Reading a nanobody interface with peptide-methionine (R)-S-oxide reductase

The starting design is a 125-residue nanobody, modelled with its CDR2 and CDR3 loops against strands and loops of peptide-methionine (R)-S-oxide reductase from an unclassified Pseudoalteromonas. All structures and binding effects here are computed, and none is measured.

Target: MKTCWTKHLTQEQKAVCEHGGTEYPHTGEYNNHFEKGVYACICCKLPLFDGDSKFKTGCGWPAFVKPFDNAVKYLVDETHGMKRTEVRCNKCDSHLGHVFDDGPTEEGTRYCINSICLSFDNYN

Starting design: QVQLQESGGGLVQAGGSLRLSCAASGRTDSIYSMGWFRQAPGKEREFVATIFWEVPVTYYTDSVKGRFTISRDNAKNTVYLQMNSLKPDDTAVYYCAARDPFTQSFSSSEEYNYWGQGTQVTVSS

Numbering runs sequentially along each chain, without an antibody scheme. The binder's CDR3 lies along the target's Asp121 to Asn124, bonding largely through backbone atoms, while its Arg99 forms a salt bridge with Asp121. CDR2 covers the target's Val38, Leu46, Pro47 and Phe68, and in CDR1, Tyr32 meets the target's Lys45. Each variant is made from the best design so far, the current lead, and compared with it.

Would the nanobody bind better or worse after V55S and Y59F? Better, by prediction, and both swaps are kept. Val55 packs against the target's Leu46 and Phe68, whereas the smaller serine rests on Pro47. Phe59 still touches the target's Val38 but, lacking a hydroxyl, gives up hydrogen bonds to Asp50 and the Gly37 backbone. The binder's Glu54 also stops packing against the target's Lys91. These contacts do not explain the gain, and neither swap can claim it alone.

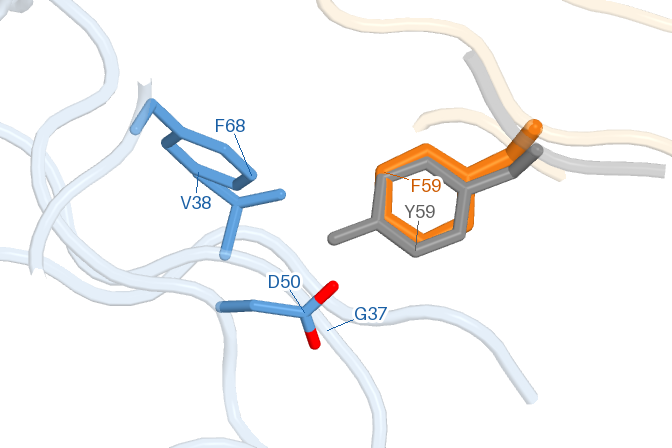
Y59F is shown near the target's Gly37, Val38, Asp50 and Phe68, with the old side chain gray, the new one orange and target residues blue. Each close-up shows one of several predicted models, with close polar atoms joined by dashes; only those that persist from model to model count as bonds in the text.

Is the variant with V57I and S105Y an improvement over the current lead? No, it is predicted to be a large step backward, with no reliable placement on the target. In the lead, Val57 touches the target's Phe68, and Ser105 hydrogen-bonds with Asp121 and the Asn122 backbone. Both swaps add bulk, and a tyrosine ring may be hard to fit so near the target's main chain.

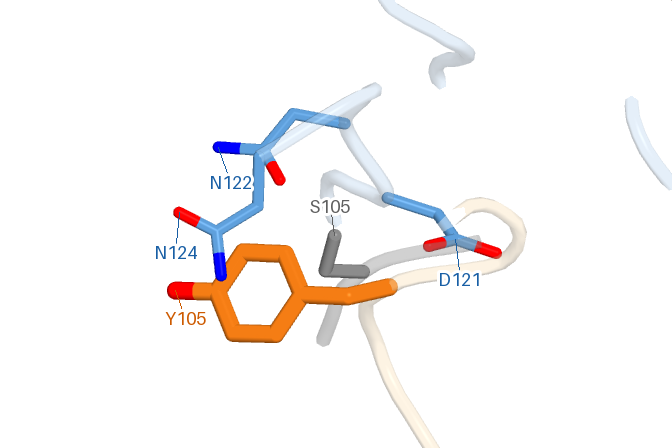
S105Y is shown beside the target's Asp121, Asn122 and Asn124.

Does the variant with E54M, S105T and S108L bind more tightly? No, predicted binding is far weaker and the pose is uncertain. Methionine cannot keep Glu54's salt bridge with the target's Lys91, threonine adds a branch at 105, and leucine enlarges a residue that only grazes the target's Asn124. Any of these could contribute.

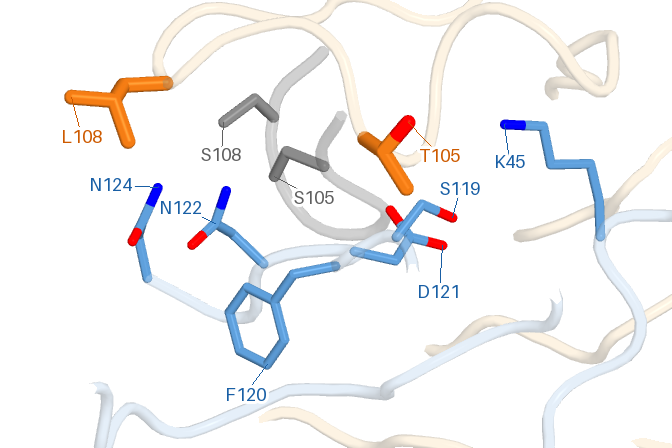
S105T and S108L are overlaid on the earlier pose, along the target's Lys45, Ser119 to Asn122, and Asn124.

How do S55G, T103V and S107Y change binding? They erode it badly in the prediction, leaving no dependable pose. Glycine removes the side chain that meets the target's Pro47, and valine replaces a threonine that merely brushes Asp121. Ser107 sits against the target's Tyr123 and bonds to the Asn124 backbone, a role that may suit a small polar residue better than a ring.

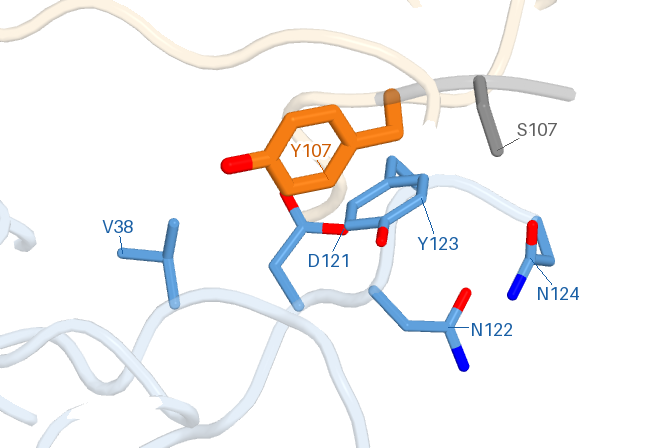
S107Y is shown with the target's Val38 and Asp121 to Asn124.

Do E54T, F59W and R99H undermine what the current lead does well? Yes, severely, according to the model, which cannot place this variant with confidence. Glu54 and Arg99 form salt bridges with the target's Lys91 and Asp121, and neutral threonine and mostly uncharged histidine are poor substitutes. Tryptophan also puts a larger ring where Phe59 meets the target's Val38. Lost charge pairing and crowding are both plausible causes.

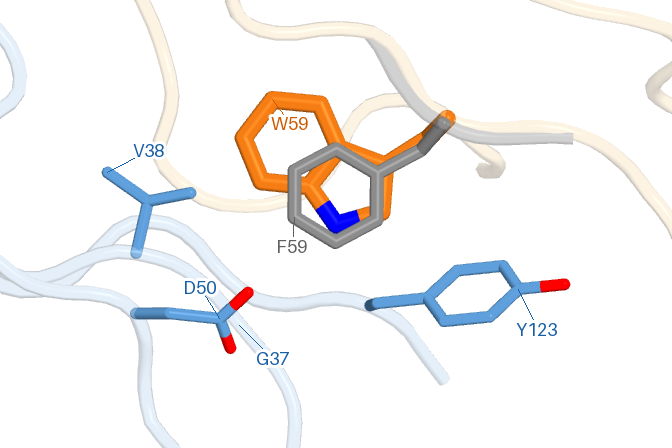
F59W is overlaid on the earlier pose, near the target's Gly37, Val38, Asp50 and Tyr123.

Would binding be better or worse after S105T alone? Much worse, apparently, as the computed complex has no convincing arrangement. Threonine keeps the hydroxyl of Ser105 and adds just a methyl group. That branch probably crowds the target's Asp121 and Asn122, or alters the loop shape needed to bond with them.

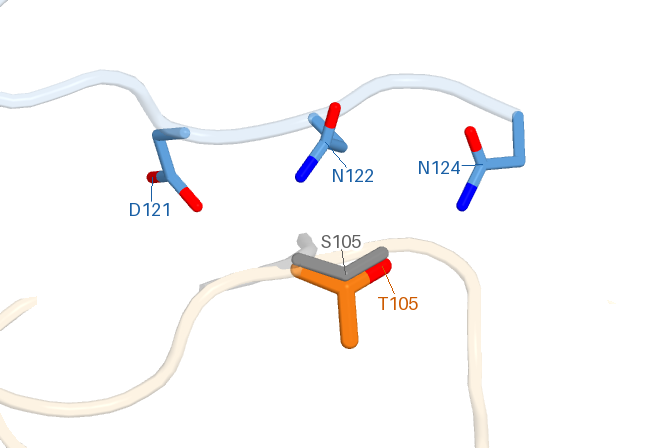
S105T is overlaid on the earlier pose, beside the target's Asp121, Asn122 and Asn124.

Is the variant with S55T, S105A and F106S an improvement? No, it is a large predicted setback, with no trustworthy pose. Threonine adds a branch beside the target's Pro47, and alanine removes the hydroxyl at 105. Phe106 spreads across the target's Gly37, Asp121, Asn122 and Tyr123, a surface that serine is too small to cover, though the three effects cannot be separated.

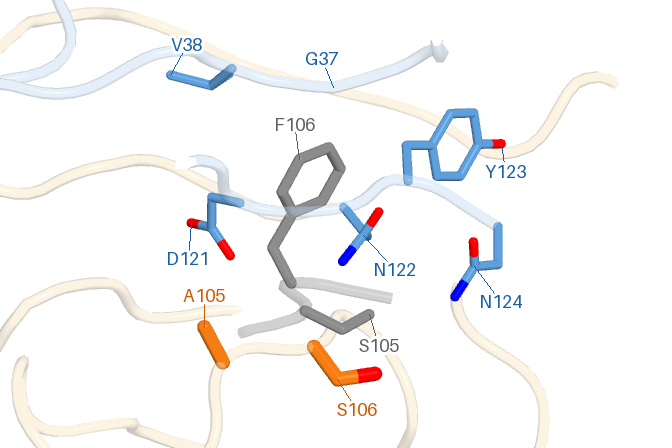
F106S and S105A are overlaid on the earlier pose, with the target's Gly37, Val38 and Asp121 to Asn124.

Does the variant with Y32L, E54N and S105V hold the target more tightly? No, binding is expected to be much weaker, and its placement is unresolved. Leucine cannot make Tyr32's hydrogen bond to the target's Lys45 backbone, and asparagine has no charge to pair with Lys91. Valine at 105 has threonine's branch without its hydroxyl, so it may share that residue's difficulty.

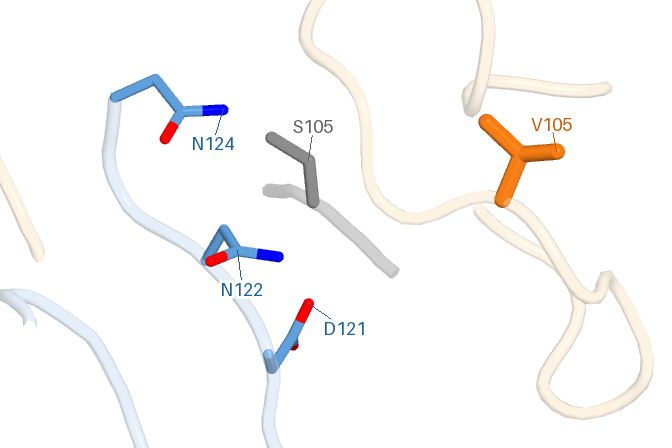
S105V is overlaid on the earlier pose, next to the target's Asp121, Asn122 and Asn124.

What does F106I do to binding? It sharply erodes predicted binding, and no clear pose emerges. Isoleucine is still hydrophobic, so that property alone seems insufficient. The flat ring of Phe106 probably fits over the target's Gly37 and against Tyr123 in a way a branched chain cannot, perhaps also steadying the backbone bond to Asn122.

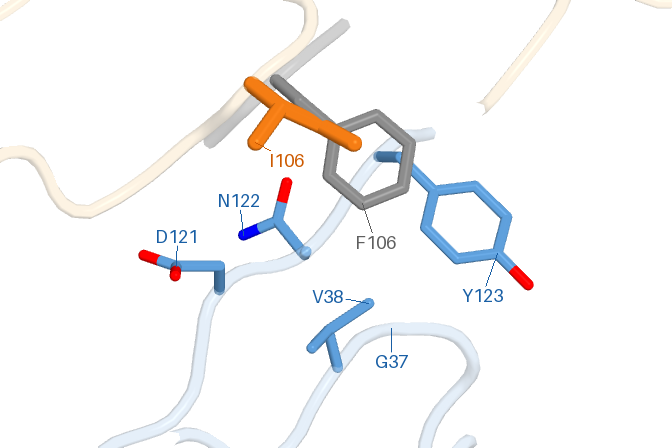
F106I is shown among the target's Gly37, Val38, Asp121, Asn122 and Tyr123.

Does S105Q undermine the current lead? Yes, it is predicted to do so heavily, with no secure docking. Glutamine can form hydrogen bonds, but its polar group sits farther out than serine's. Bonding to the target's Asn122 backbone appears to need a short reach as well as polarity.

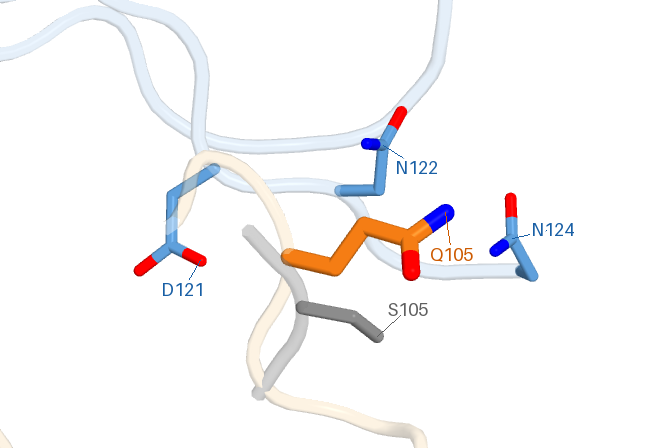
S105Q is overlaid on the earlier pose, by the target's Asp121, Asn122 and Asn124.

Would the nanobody bind better or worse after Y32L, S55D and S107F? Far worse, the model suggests, and the pose is in doubt. Leucine drops the hydroxyl that reaches the target's Lys45 backbone, aspartate brings a charge to nonpolar Pro47, and phenylalanine replaces the small serine that bonds to Asn124. No single cause stands out.

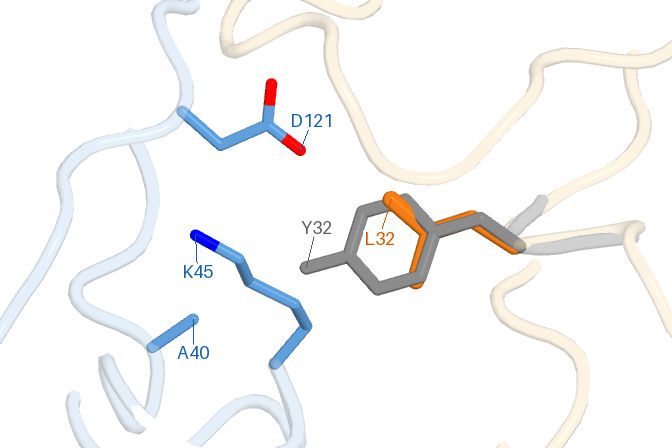
Y32L is overlaid on the earlier pose, near the target's Ala40, Lys45 and Asp121.

Is the F52Y variant an improvement over the current lead? Yes, it is a predicted improvement and becomes the lead. Like phenylalanine, Tyr52 packs against the target's Val38 and Pro47, and it adds a hydrogen bond to Asp121. The likely benefit is a hydroxyl reaching a nearby carboxylate while the ring keeps its nonpolar contacts.

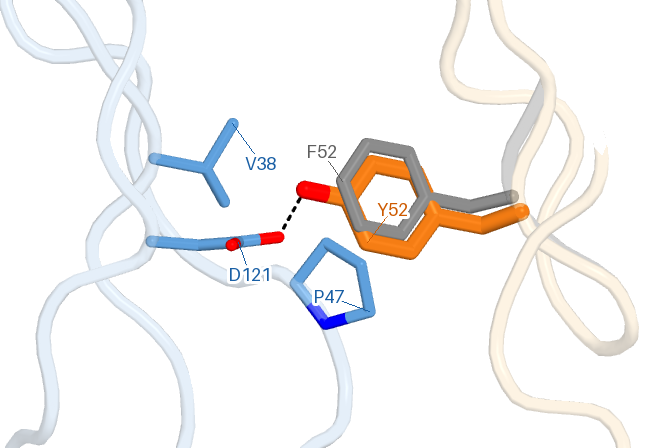
F52Y is shown with the target's Val38, Pro47 and Asp121.

Does the variant with Y32F and S105A bind more tightly? No, computed binding is far weaker, with no credible pose. Each swap removes a hydroxyl from a residue that bonds to the target's backbone, Tyr32 at Lys45 and Ser105 at Asn122. Neither adds bulk, which suggests that at least one of these hydroxyls matters.

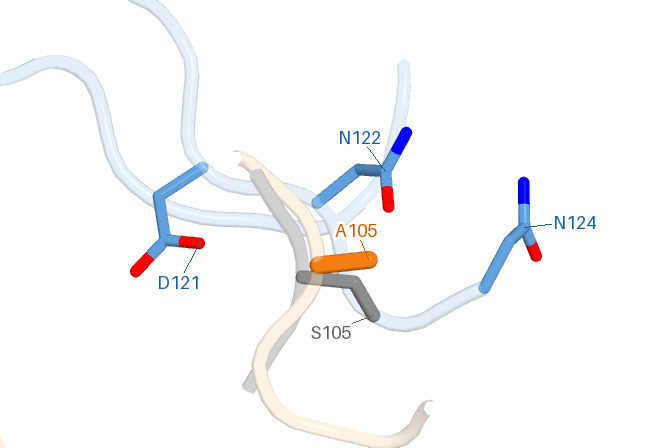
S105A is shown beside the target's Asp121, Asn122 and Asn124.

How do F59L, Q104K and S105T affect binding? They erode it in the prediction, and the nanobody shifts on the target. Leu59 keeps the target's Val38 but trades Asp50 for Tyr123. Lys104 and Thr105 make no lasting contact, and the binder's Phe106 loses its hold on the target's Asn122 and Tyr123. The binder's Tyr32 and Arg99 gain contacts with the target's Asp121, evidently too little to compensate. The CDR3 disruption fits the earlier result for S105T, though the other swaps may contribute.

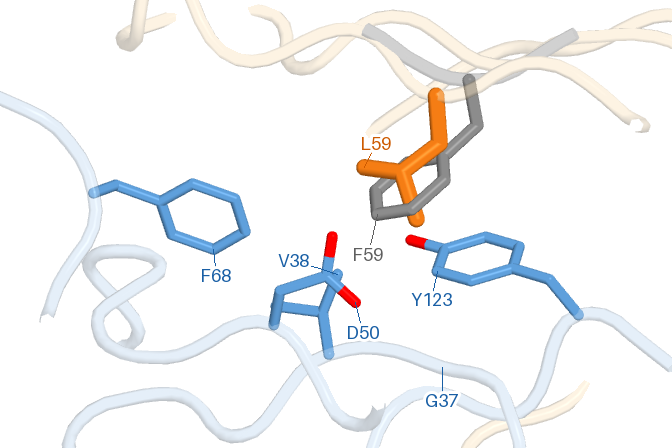
F59L is shown among the target's Gly37, Val38, Asp50, Phe68 and Tyr123.

Does S105T by itself undermine the current lead, which now carries Tyr52? Yes, predicted binding falls steeply and the pose cannot be trusted. Here Ser105 packs against the target's Asn122 as well as bonding to it and Asp121. The added bond from the binder's Tyr52 does not seem to make the branch tolerable.

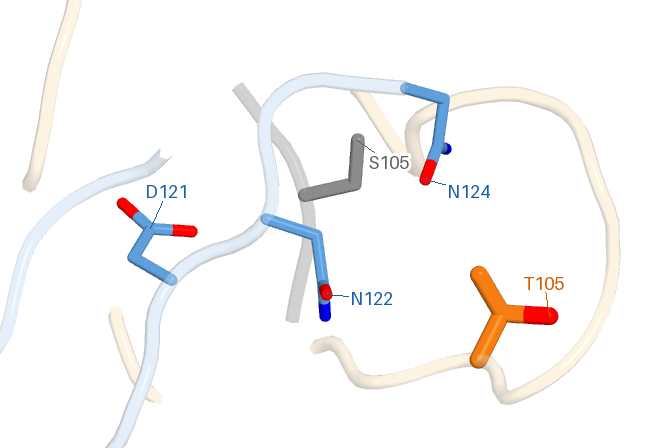
S105T is overlaid on the earlier pose, alongside the target's Asp121, Asn122 and Asn124.

Would binding be better or worse after F59M, Q104K and E110K? Better, as modelled, and all three swaps are carried forward. Flexible Met59 keeps the contact with the target's Val38 and leaves Asp50. Lys104 retains glutamine's hydrogen bonds to the target's Asn122, which use the binder's backbone, so lysine need not detach the loop. Position 110 has no steady contact before or after. A new salt bridge between the binder's Asp62 and the target's Lys36 may help, but no one swap can be credited.

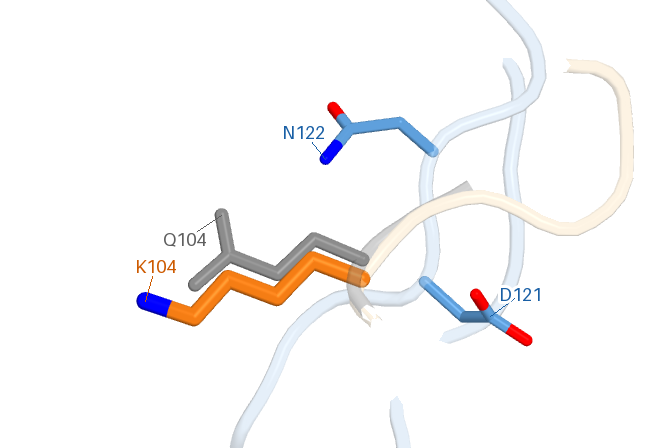
Q104K is shown next to the target's Asp121 and Asn122.

Is the variant with Y52F and K104L an improvement? No, it is a large predicted step backward, without a reliable pose. Phe52 lacks the hydroxyl that bonds to the target's Asp121, although earlier leads dock without it. Leucine could in principle keep the backbone bonds from 104 to the target's Asn122, so the contacts do not fully explain the drop. A nonpolar side chain there may unsettle the loop.

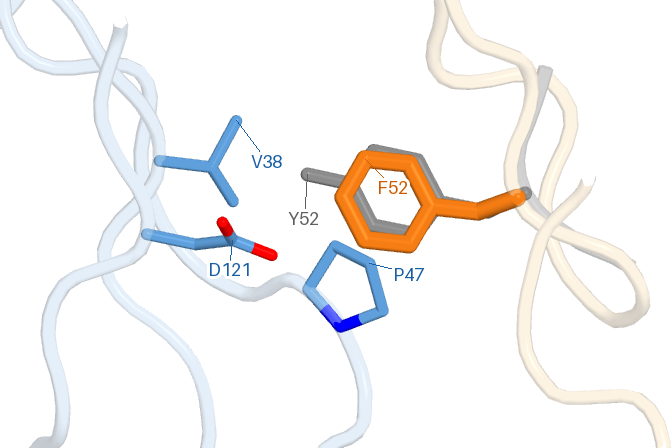
Y52F is shown with the target's Val38, Pro47 and Asp121.

The best design overall carries F52Y, V55S, Y59M, Q104K and E110K. It is predicted to bind far better than the start, with a confidently modelled interface.

Final design: QVQLQESGGGLVQAGGSLRLSCAASGRTDSIYSMGWFRQAPGKEREFVATIYWESPVTMYTDSVKGRFTISRDNAKNTVYLQMNSLKPDDTAVYYCAARDPFTKSFSSSKEYNYWGQGTQVTVSS

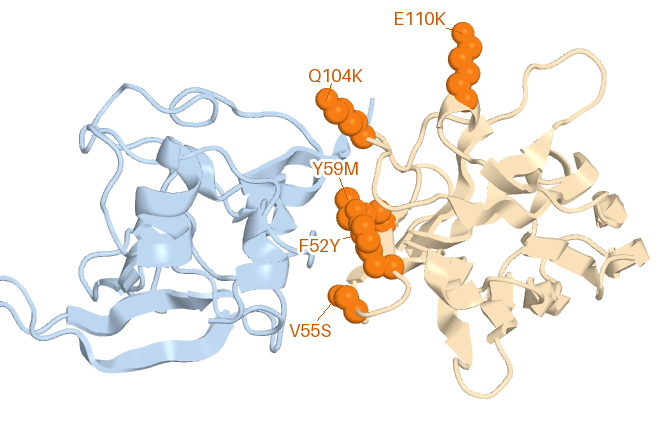
The final complex has the target in pale blue and the binder in pale orange, with side chains that differ from the start as orange spheres.

For this target, the predictions favor a CDR3 that pairs closely with the backbone around the target's Asn122. They favor small, polar serine at binder position 105 and the flat ring of phenylalanine at 106. Position 104 bonds through its backbone and accepts polar glutamine or lysine. In CDR2 they favor tyrosine at 52, joining nonpolar packing to a bond with the target's Asp121. The best design also has serine at 55 on the target's Pro47 and methionine at 59 on Val38, though both arrive with other swaps.

Tyr32, Glu54, Arg99 and Ser107 of the binder look worth keeping for their polar contacts, but are changed only in combinations. The predictions argue most directly against a branched or longer residue at 105 and an aliphatic replacement at 106, and more tentatively against rings at 107, leucine at 104, and losing the salt bridges to the target's Lys91 and Asp121.